# Refining a minibinder against LAMTOR3

The binder covers an exposed β-strand edge on Ragulator complex protein LAMTOR3 from Amphipoda, along with the helices and loops on either side. Such an edge offers backbone hydrogen bonds to a partner strand, while the flanking surfaces offer places for side chains to pack.

Target sequence: MSMRKYVQSLLDNTPGLLAIVITDKDGVLILKVCSKDNPELSQRSSYVAPFASASDQASKLGLGRNQTIVCLYDKFQVVSMNKGNVHMHFVGVATGNTGDFLTMDSQLEPIMPSLEELVNVVRSQGDVL

Starting binder, 89 residues: NLRDIIERFPPDAEFYVLTRDSPRVQVFSNSDFLKVLDEDPDNIVAVIVNSRGSNRFVYIFPLDDEAADDDDLVRNLRRIIRLFRRAFR

A model of the two together, with the target as the first chain:
């Protein structure tokens, strides 16, 4: 089963989840899966760029490195996480269960070696170009 | 929503809350924070949750959908984090 199909299946089986967006630490897209039923909200990406900066600032609080930031908007929510060498963003409807989204990184653990390898390939291509 | 998040954490979690009407960060238990939320949910600017069983501080920002310009969001998050830094010094 491809990594994309695995991640799509997690999205499809999580009530209220609209998108899973995985980037490298610089916000370069690695993998994105979306719900077919809400394209307007699933196409938003405004949460990607701010996360790196916000997480770096949060890591200066003396509470250790920041792992998770949750943004709760009126109509949607975003749970953003650091894991390994990637950033993960779980976008859900506002009424979605944030607790379920907060634990999604554990469900991605089986594909982390493949994700980290893909990150290395993407960064390698950027360097050559 | 914020209420659902509060209810998901263990009862010994600590909620570090920044409100619009005070420059000081307040610390609440689950039950005390639920009372604060019920009184004036719009007063909450940001929350940091210390879940003692997870070694994980979760940073929570209730945001206005209309104020979600990328530059404004970064500036607001930086300002909020600076206020928390003062509180944790």
């Amino acid at each position: 089963m491809s990594m994309r199909k695995y991640v799509q299946s997690l999205l499809d089986n999580t009530p209220g989840l609209l998108a899973i967006v995985i980037t490298d630490k610089d916000g370069v897209l690695i993998l994105k899966v979306c719900s077919k039923d809400n394209p307007e909200l699933s196409q938003r990406s405004s949460y990607v760029a701010p996360f790196a900066s916000a997480s770096d600032q949060a890591s200066k609080l003396g509470l250790g490195r920041n792992q998770t930031i949750v943004c709760l908007y009126d109509k949607f929510q975003v749970v953003s996480m650091n894991k390994g060498n990637v950033h993960m963003h779980f976008v859900g409807v506002a009424t979605g269960n944030t607790g379920d989204f907060l634990t999604m990184d554990s469900q991605l653990e089986p594909i982390m070696p493949s994700l980290e390898e893909l990150v290395n390939v993407v960064r390698s291509q950027g360097d050559v170009l | 929503n914020l209420r659902d998040i509060i209810e998901r954490f263990p009862p010994d979690a600590e909620f570090y809350v920044l409100t619009r009407d005070s420059p000081r960060v307040q610390v609440f238990s689950n039950s005390d924070f639920l009372k604060v939320l019920d009184e004036d949910p719009d007063n909450i600017v940001a929350v940091i949750v210390n879940s003692r069983g997870s070694n994980r501080f979760v940073y929570i920002f209730p945001l206005d959908d209309e104020a979600a310009d990328d530059d404004d969001l970064v500036r607001n998050l930086r300002r909020i984090i600076r206020l928390f830094r003062r509180a944790f010094r």

Initially, the binder's fourth strand pairs with target Thr68, Val70 and Leu72. Its first helix lies near target Thr98 and Leu102, and its third runs along target Pro50, Ala54 and Leu61.

All structures and effects described here are computed predictions about the interface, not measurements. Each design is compared with the parent sequence, the best so far, and only improvements are carried forward. Substitutions always refer to the binder.

## 1. I5F and L77W

Given I5F and L77W, the design is expected to bind less well than the parent sequence. Binder Phe5 trades target Leu72 for Leu102, while binder Trp77 keeps target Ala54 and adds Ile69. The binder shifts, and its Tyr59 loses a hydrogen bond to target Ala58, suggesting that the extra bulk disturbs the fit.

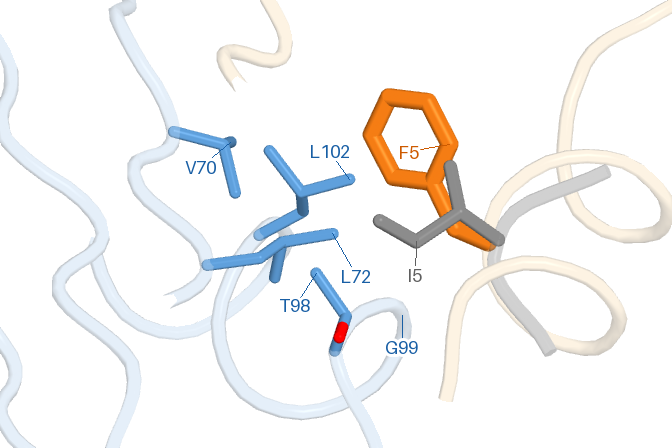
I5F near target Leu72, Thr98 and Leu102, with the old side chain gray, the new one orange and target residues blue. Throughout, dashed lines are the polar contacts of just the one model drawn; the discussion ignores those that don't recur across predictions.

## 2. F9L and D64N

Modeling suggests that, with F9L and D64N, the binder roughly retains its affinity. The smaller Leu9 in a binder loop lets go of target Leu102, and position 64 remains peripheral. The binder shifts and gains hydrogen bonds to target Thr98, which may compensate.

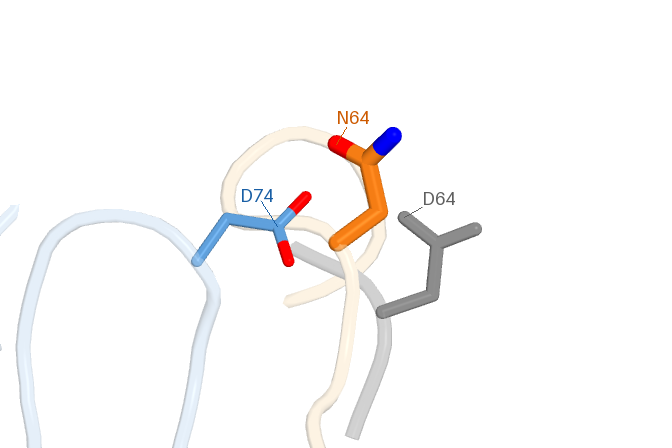
D64N beside target Asp74.

## 3. I5V and V58T

For I5V and V58T, the prediction is much weaker binding. Binder Val5 keeps target Thr98 but no longer reaches Leu72. Binder Thr58 still touches target Thr68, yet its strand neighbors lose hydrogen bonds to target Gln67 and Ala58. Threonine replaces a methyl group with a hydroxyl, so both substitutions may erode nonpolar packing.

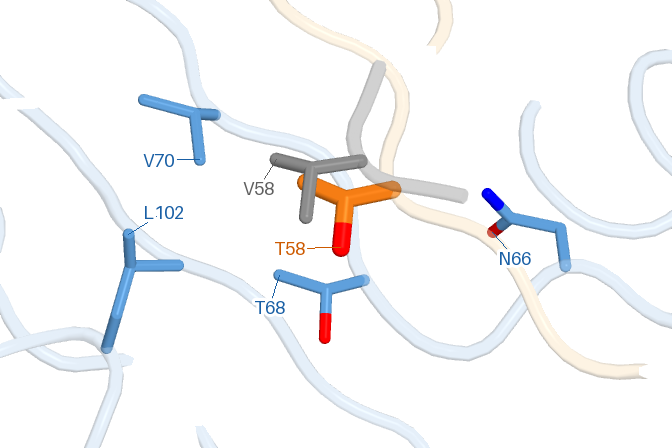
V58T among target Thr68, Val70 and Leu102.

## 4. L2G and A68E

L2G with A68E is likely to be detrimental to predicted binding. Glycine removes the first helix's contact from position 2 to target Leu72 and may also loosen that helix. Binder Glu68, at an already marginal loop position, finds no lasting partner, and the binder shifts.

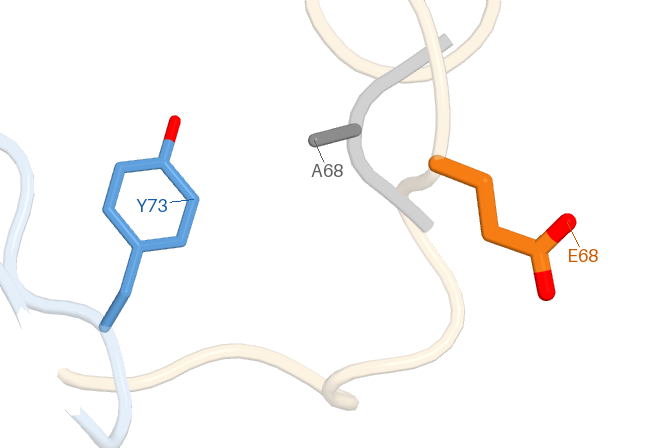
A68E near target Tyr73.

## 5. R8F and F57N

R8F and F57N leave computed affinity about as it is. Binder Phe8 exchanges arginine's salt bridge to target Asp100 for packing against Leu102 and Thr103. Binder Asn57 replaces packing against target Leu63 with a hydrogen bond to its backbone. These gains and losses may cancel.

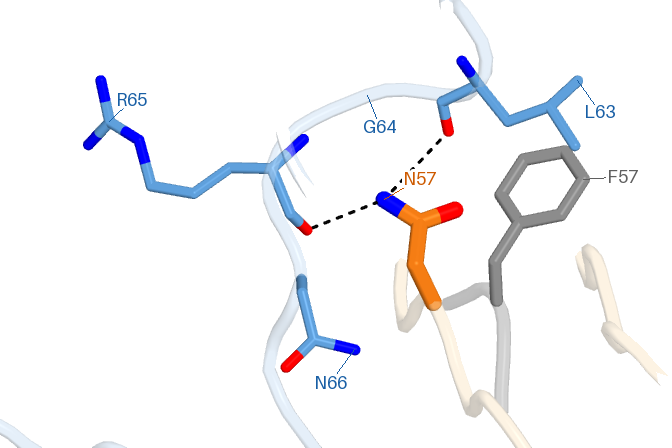
F57N beside target Leu63, Gly64, Arg65 and Asn66.

## 6. L2A and R8K

The design carrying L2A and R8K is predicted to associate less readily than the parent sequence. Binder Ala2 falls short of target Leu72. Binder Lys8 keeps its charge but loses the hydrogen bond to target Asn97 and the salt bridge to Asp100. The first helix appears to give up contacts with little in return.

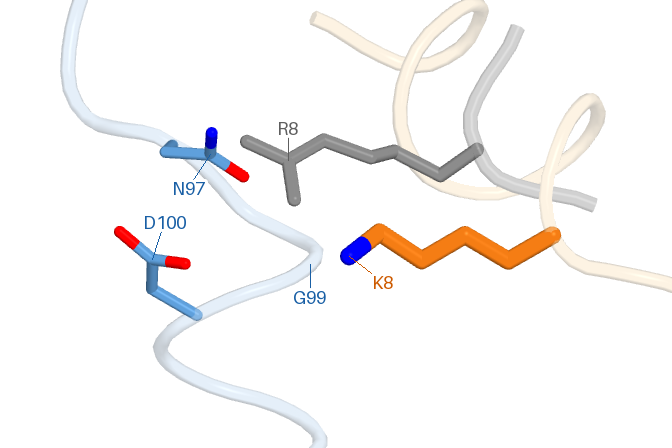
R8K near target Asn97, Gly99 and Asp100.

## 7. R56K and F88M

With R56K and F88M, the design is expected to roughly equal the parent sequence in binding. Binder Met88 preserves nonpolar contact with target Leu63. Binder Lys56 loses arginine's hydrogen bonds to target Gln67 and Thr68 and its salt bridge to Asp105. Polar contacts compete with water, so these may be worth less than they appear.

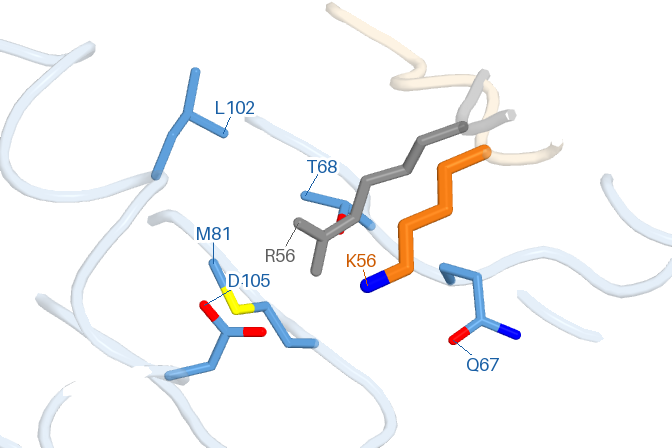
R56K near target Gln67, Thr68 and Asp105.

## 8. I48M and L77K

Modeling suggests that, upon I48M and L77K, the binder loses much of its affinity, although it cannot be placed reliably on the target. In the parent sequence, Ile48 touches target Leu63 and Leu77 touches target Ala54. Burying a charge against alanine could be costly, but the new contacts are too uncertain to show a cause.

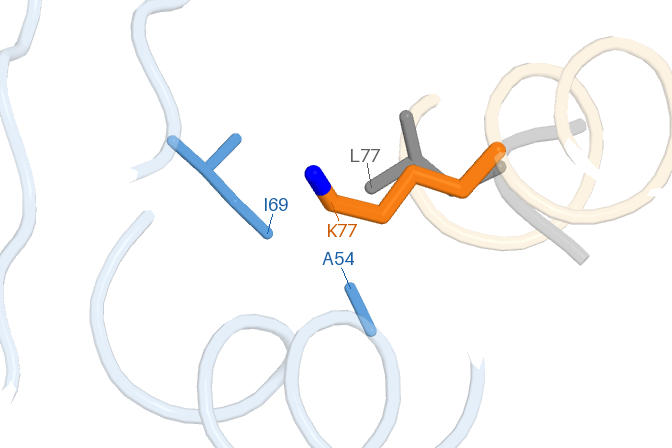
L77K with target Ala54 and Ile69.

## 9. D65A and D70Q

For D65A and D70Q, predicted binding is essentially unchanged. Binder Ala65 removes a repulsion with target Asp74 and touches Phe76, but sacrifices hydrogen bonds to the backbone of target Asp74 and Lys75, plausibly an even trade. Binder position 70 moves its contact from target Ser46 to Pro50.

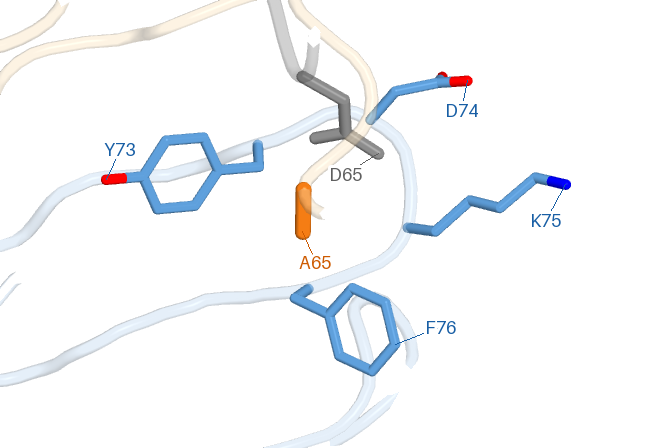
D65A beside target Asp74, Lys75 and Phe76.

## 10. R56T and Y59S

R56T with Y59S is predicted to be beneficial for binding, and this design becomes the parent sequence. Binder Thr56 rests against target Thr68 without arginine's polar links. Binder Ser59 gives up tyrosine's broad packing, and its backbone pairs with target Val70 and Leu72 instead of Thr68 and Val70.

The strand has thus slid by two residues, a step that keeps its alternating side chains on the same faces of the sheet. Removing the bulky ring may permit this, though neither substitution is tested alone.

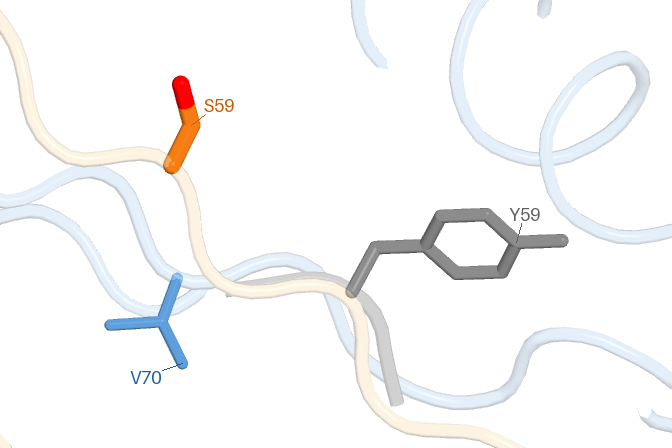
Y59S near target Val70, with the old binder laid onto the new pose.

## 11. D4L and G53Y

D4L and G53Y weaken computed affinity. Binder Leu4 still touches target Asn97 but cannot make aspartate's hydrogen bond to the backbone of Thr98. Binder Tyr53 loses backbone pairing with target Arg65, perhaps because the loop needs glycine's flexibility to make it.

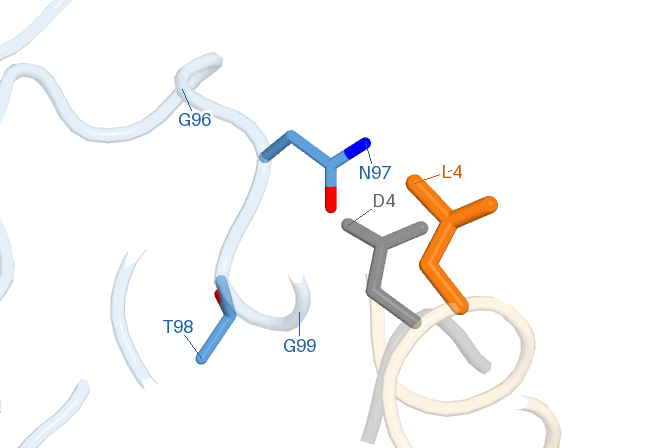
D4L beside target Asn97 and Thr98.

## 12. R8F and F88L

The design carrying R8F and F88L is predicted to associate more readily, and it becomes the parent sequence. Binder Leu88 keeps contact with target Leu61 and Leu63. Binder Phe8 adds target Gly99 to existing contacts with Leu102 and Thr103.

R8F also appears in the neutral design 5. Here arginine has no salt bridge left to lose, which may favor the ring, but the accompanying substitution differs too.

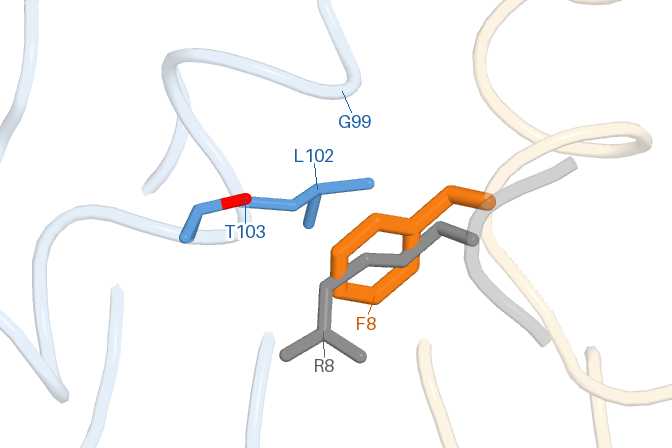
R8F against target Gly99, Leu102 and Thr103.

## 13. N55P and R85V

Given N55P and R85V, binding is expected to fall short of the parent sequence's. Binder Asn55 hydrogen-bonds to target Ala58 and the loop from Gly64 to Gln67. Proline, lacking both a backbone NH and a polar side chain, bonds only to target Asn66, a plausible source of the loss. Binder Val85 maintains contact with target Leu61.

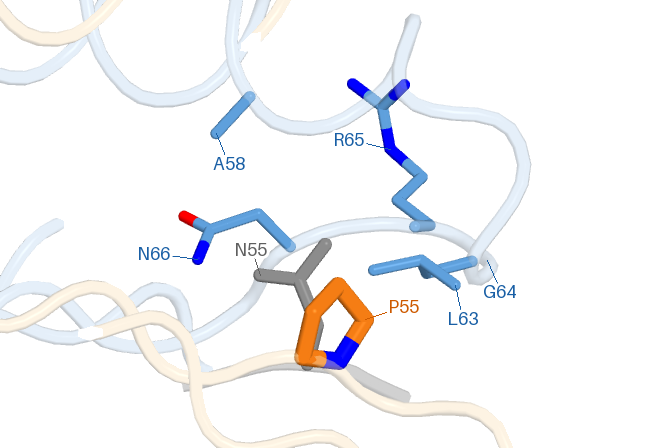
N55P near target Ala58, Gly64, Arg65 and Asn66.

## 14. S54L and V58R

Modeling suggests that S54L and V58R cost the binder a great deal of affinity. Binder Leu54 finds no stable partner. Binder Arg58 pairs with the backbone of target Thr68 but loses valine's packing against Val70 and Leu72. The binder shifts and its Asn55 loses hydrogen bonds, consistent with a long, charged side chain fitting this nonpolar patch poorly.

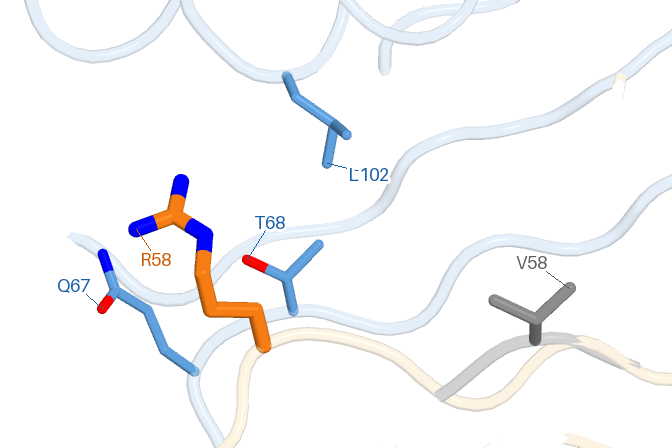
V58R near target Gln67, Thr68 and Leu102, with the old binder laid onto the new pose.

## 15. F61R and L77Q

For F61R and L77Q, the prediction is about the same binding. Binder Arg61 keeps its backbone pairing with target Leu72, and a new salt bridge to Asp74 may offset lost packing against target Cys71 and Tyr73. Binder Gln77 retains target Cys71 but releases Pro50.

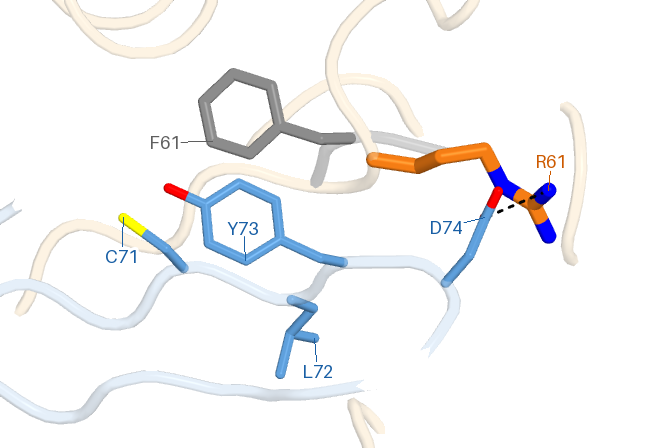
F61R beside target Cys71, Leu72, Tyr73 and Asp74.

## 16. S54I and T56E

S54I with T56E is likely to be neutral for predicted binding. Binder Ile54 settles against target Gln67, and binder Glu56 hydrogen-bonds to target Thr68, where threonine only packs. Meanwhile, binder Asn55 trades a bond with target Gly64 for one with Asn66. The contacts do not explain the lack of gain.

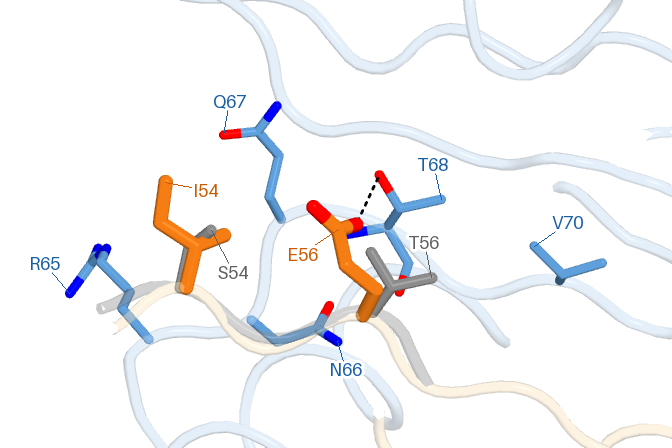
T56E and S54I near target Asn66, Gln67 and Thr68.

## 17. L73F and R78K

L73F and R78K leave computed affinity much as it is. Binder Phe73 keeps leucine's contacts and adds target Cys71, but binder Leu77 loses that same partner, so packing seems merely redistributed. Binder Lys78 drops a faint contact with target Ser53.

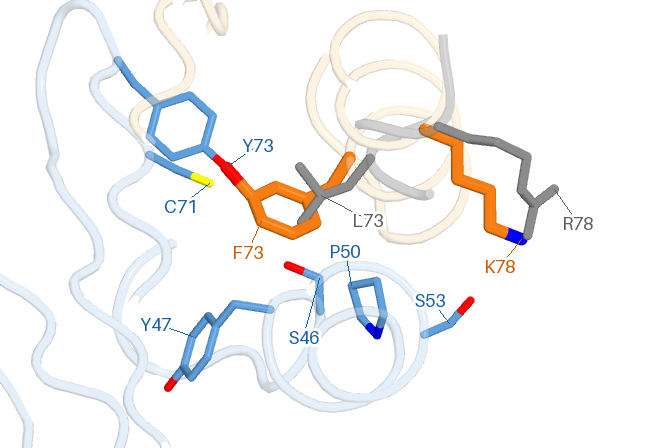
L73F and R78K near target Pro50, Ser53, Cys71 and Tyr73.

## 18. F57H and R85A

The design carrying F57H and R85A is predicted to bind more readily, and it becomes the parent sequence. Where phenylalanine rests on target Ile69, binder His57 nestles against the loop around target Leu63 and hydrogen-bonds to the backbone of Ala58 and Gly64. A polar ring may suit this site because it can both pack and bond.

The strand returns to its original alignment, with binder His57 taking over bonds from Asn55 and binder Ser59 bonding to target Asn66. Binder Ala85 only grazes target Leu61, and its share of the effect is unknown.

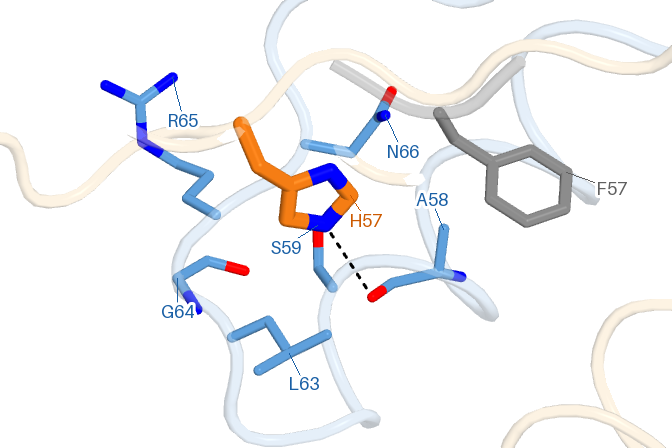
F57H near target Ala58, Leu63, Gly64 and Asn66, with the old binder laid onto the new pose.

## 19. R78Y and A85L

Given R78Y and A85L, the design is expected to bind less well than the parent sequence. Binder position 78 moves from target Gln57 to Ser53 and Ala54, and binder Leu85 restores packing against target Leu61. These contacts offer no clear reason for the decline.

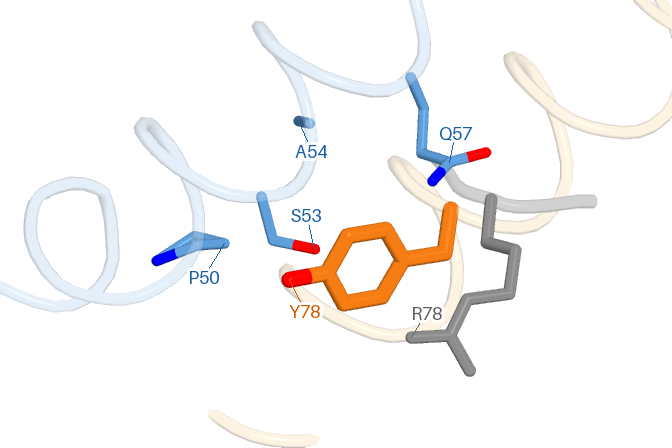
R78Y near target Ser53, Ala54 and Gln57.

## What this target wants from a binder

Design 18 is the best overall, with a confidently modeled interface and far better predicted binding than the start. It carries R8F, R56T, F57H, Y59S, R85A and F88L.

Final sequence: NLRDIIEFFPPDAEFYVLTRDSPRVQVFSNSDFLKVLDEDPDNIVAVIVNSRGSNTHVSIFPLDDEAADDDDLVRNLRRIIRLFARALR

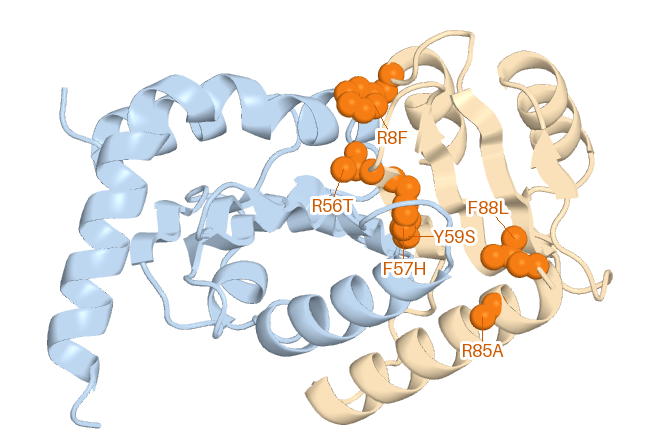
The final complex, with the target pale blue, the binder pale orange and side chains that differ from the start as orange spheres.

The predictions favor a binder strand whose positions 59, 61 and 63 pair with the backbone of target Thr68, Val70 and Leu72. Along it, they favor threonine at 56, a compact nonpolar residue at 58 and a small polar one at 59, with histidine at 57 bonding to target Ala58 and Gly64.

On one flank, the favored binder has Leu2, Ile5 and Phe8 covering target Leu72, Thr98 and Leu102, supported by a hydrogen bond from binder Asp4. On the other, nonpolar binder Ile48, Leu77, Ile81 and Leu88 cover target Ala54, Leu61 and Leu63.

The predictions discourage binders with a shortened side chain at 2, a resized one at 5, proline at 55, threonine or arginine at 58, or tryptophan or lysine at 77. Because the substitutions come in pairs, each preference remains an inference, best judged alongside the alignment of the whole strand.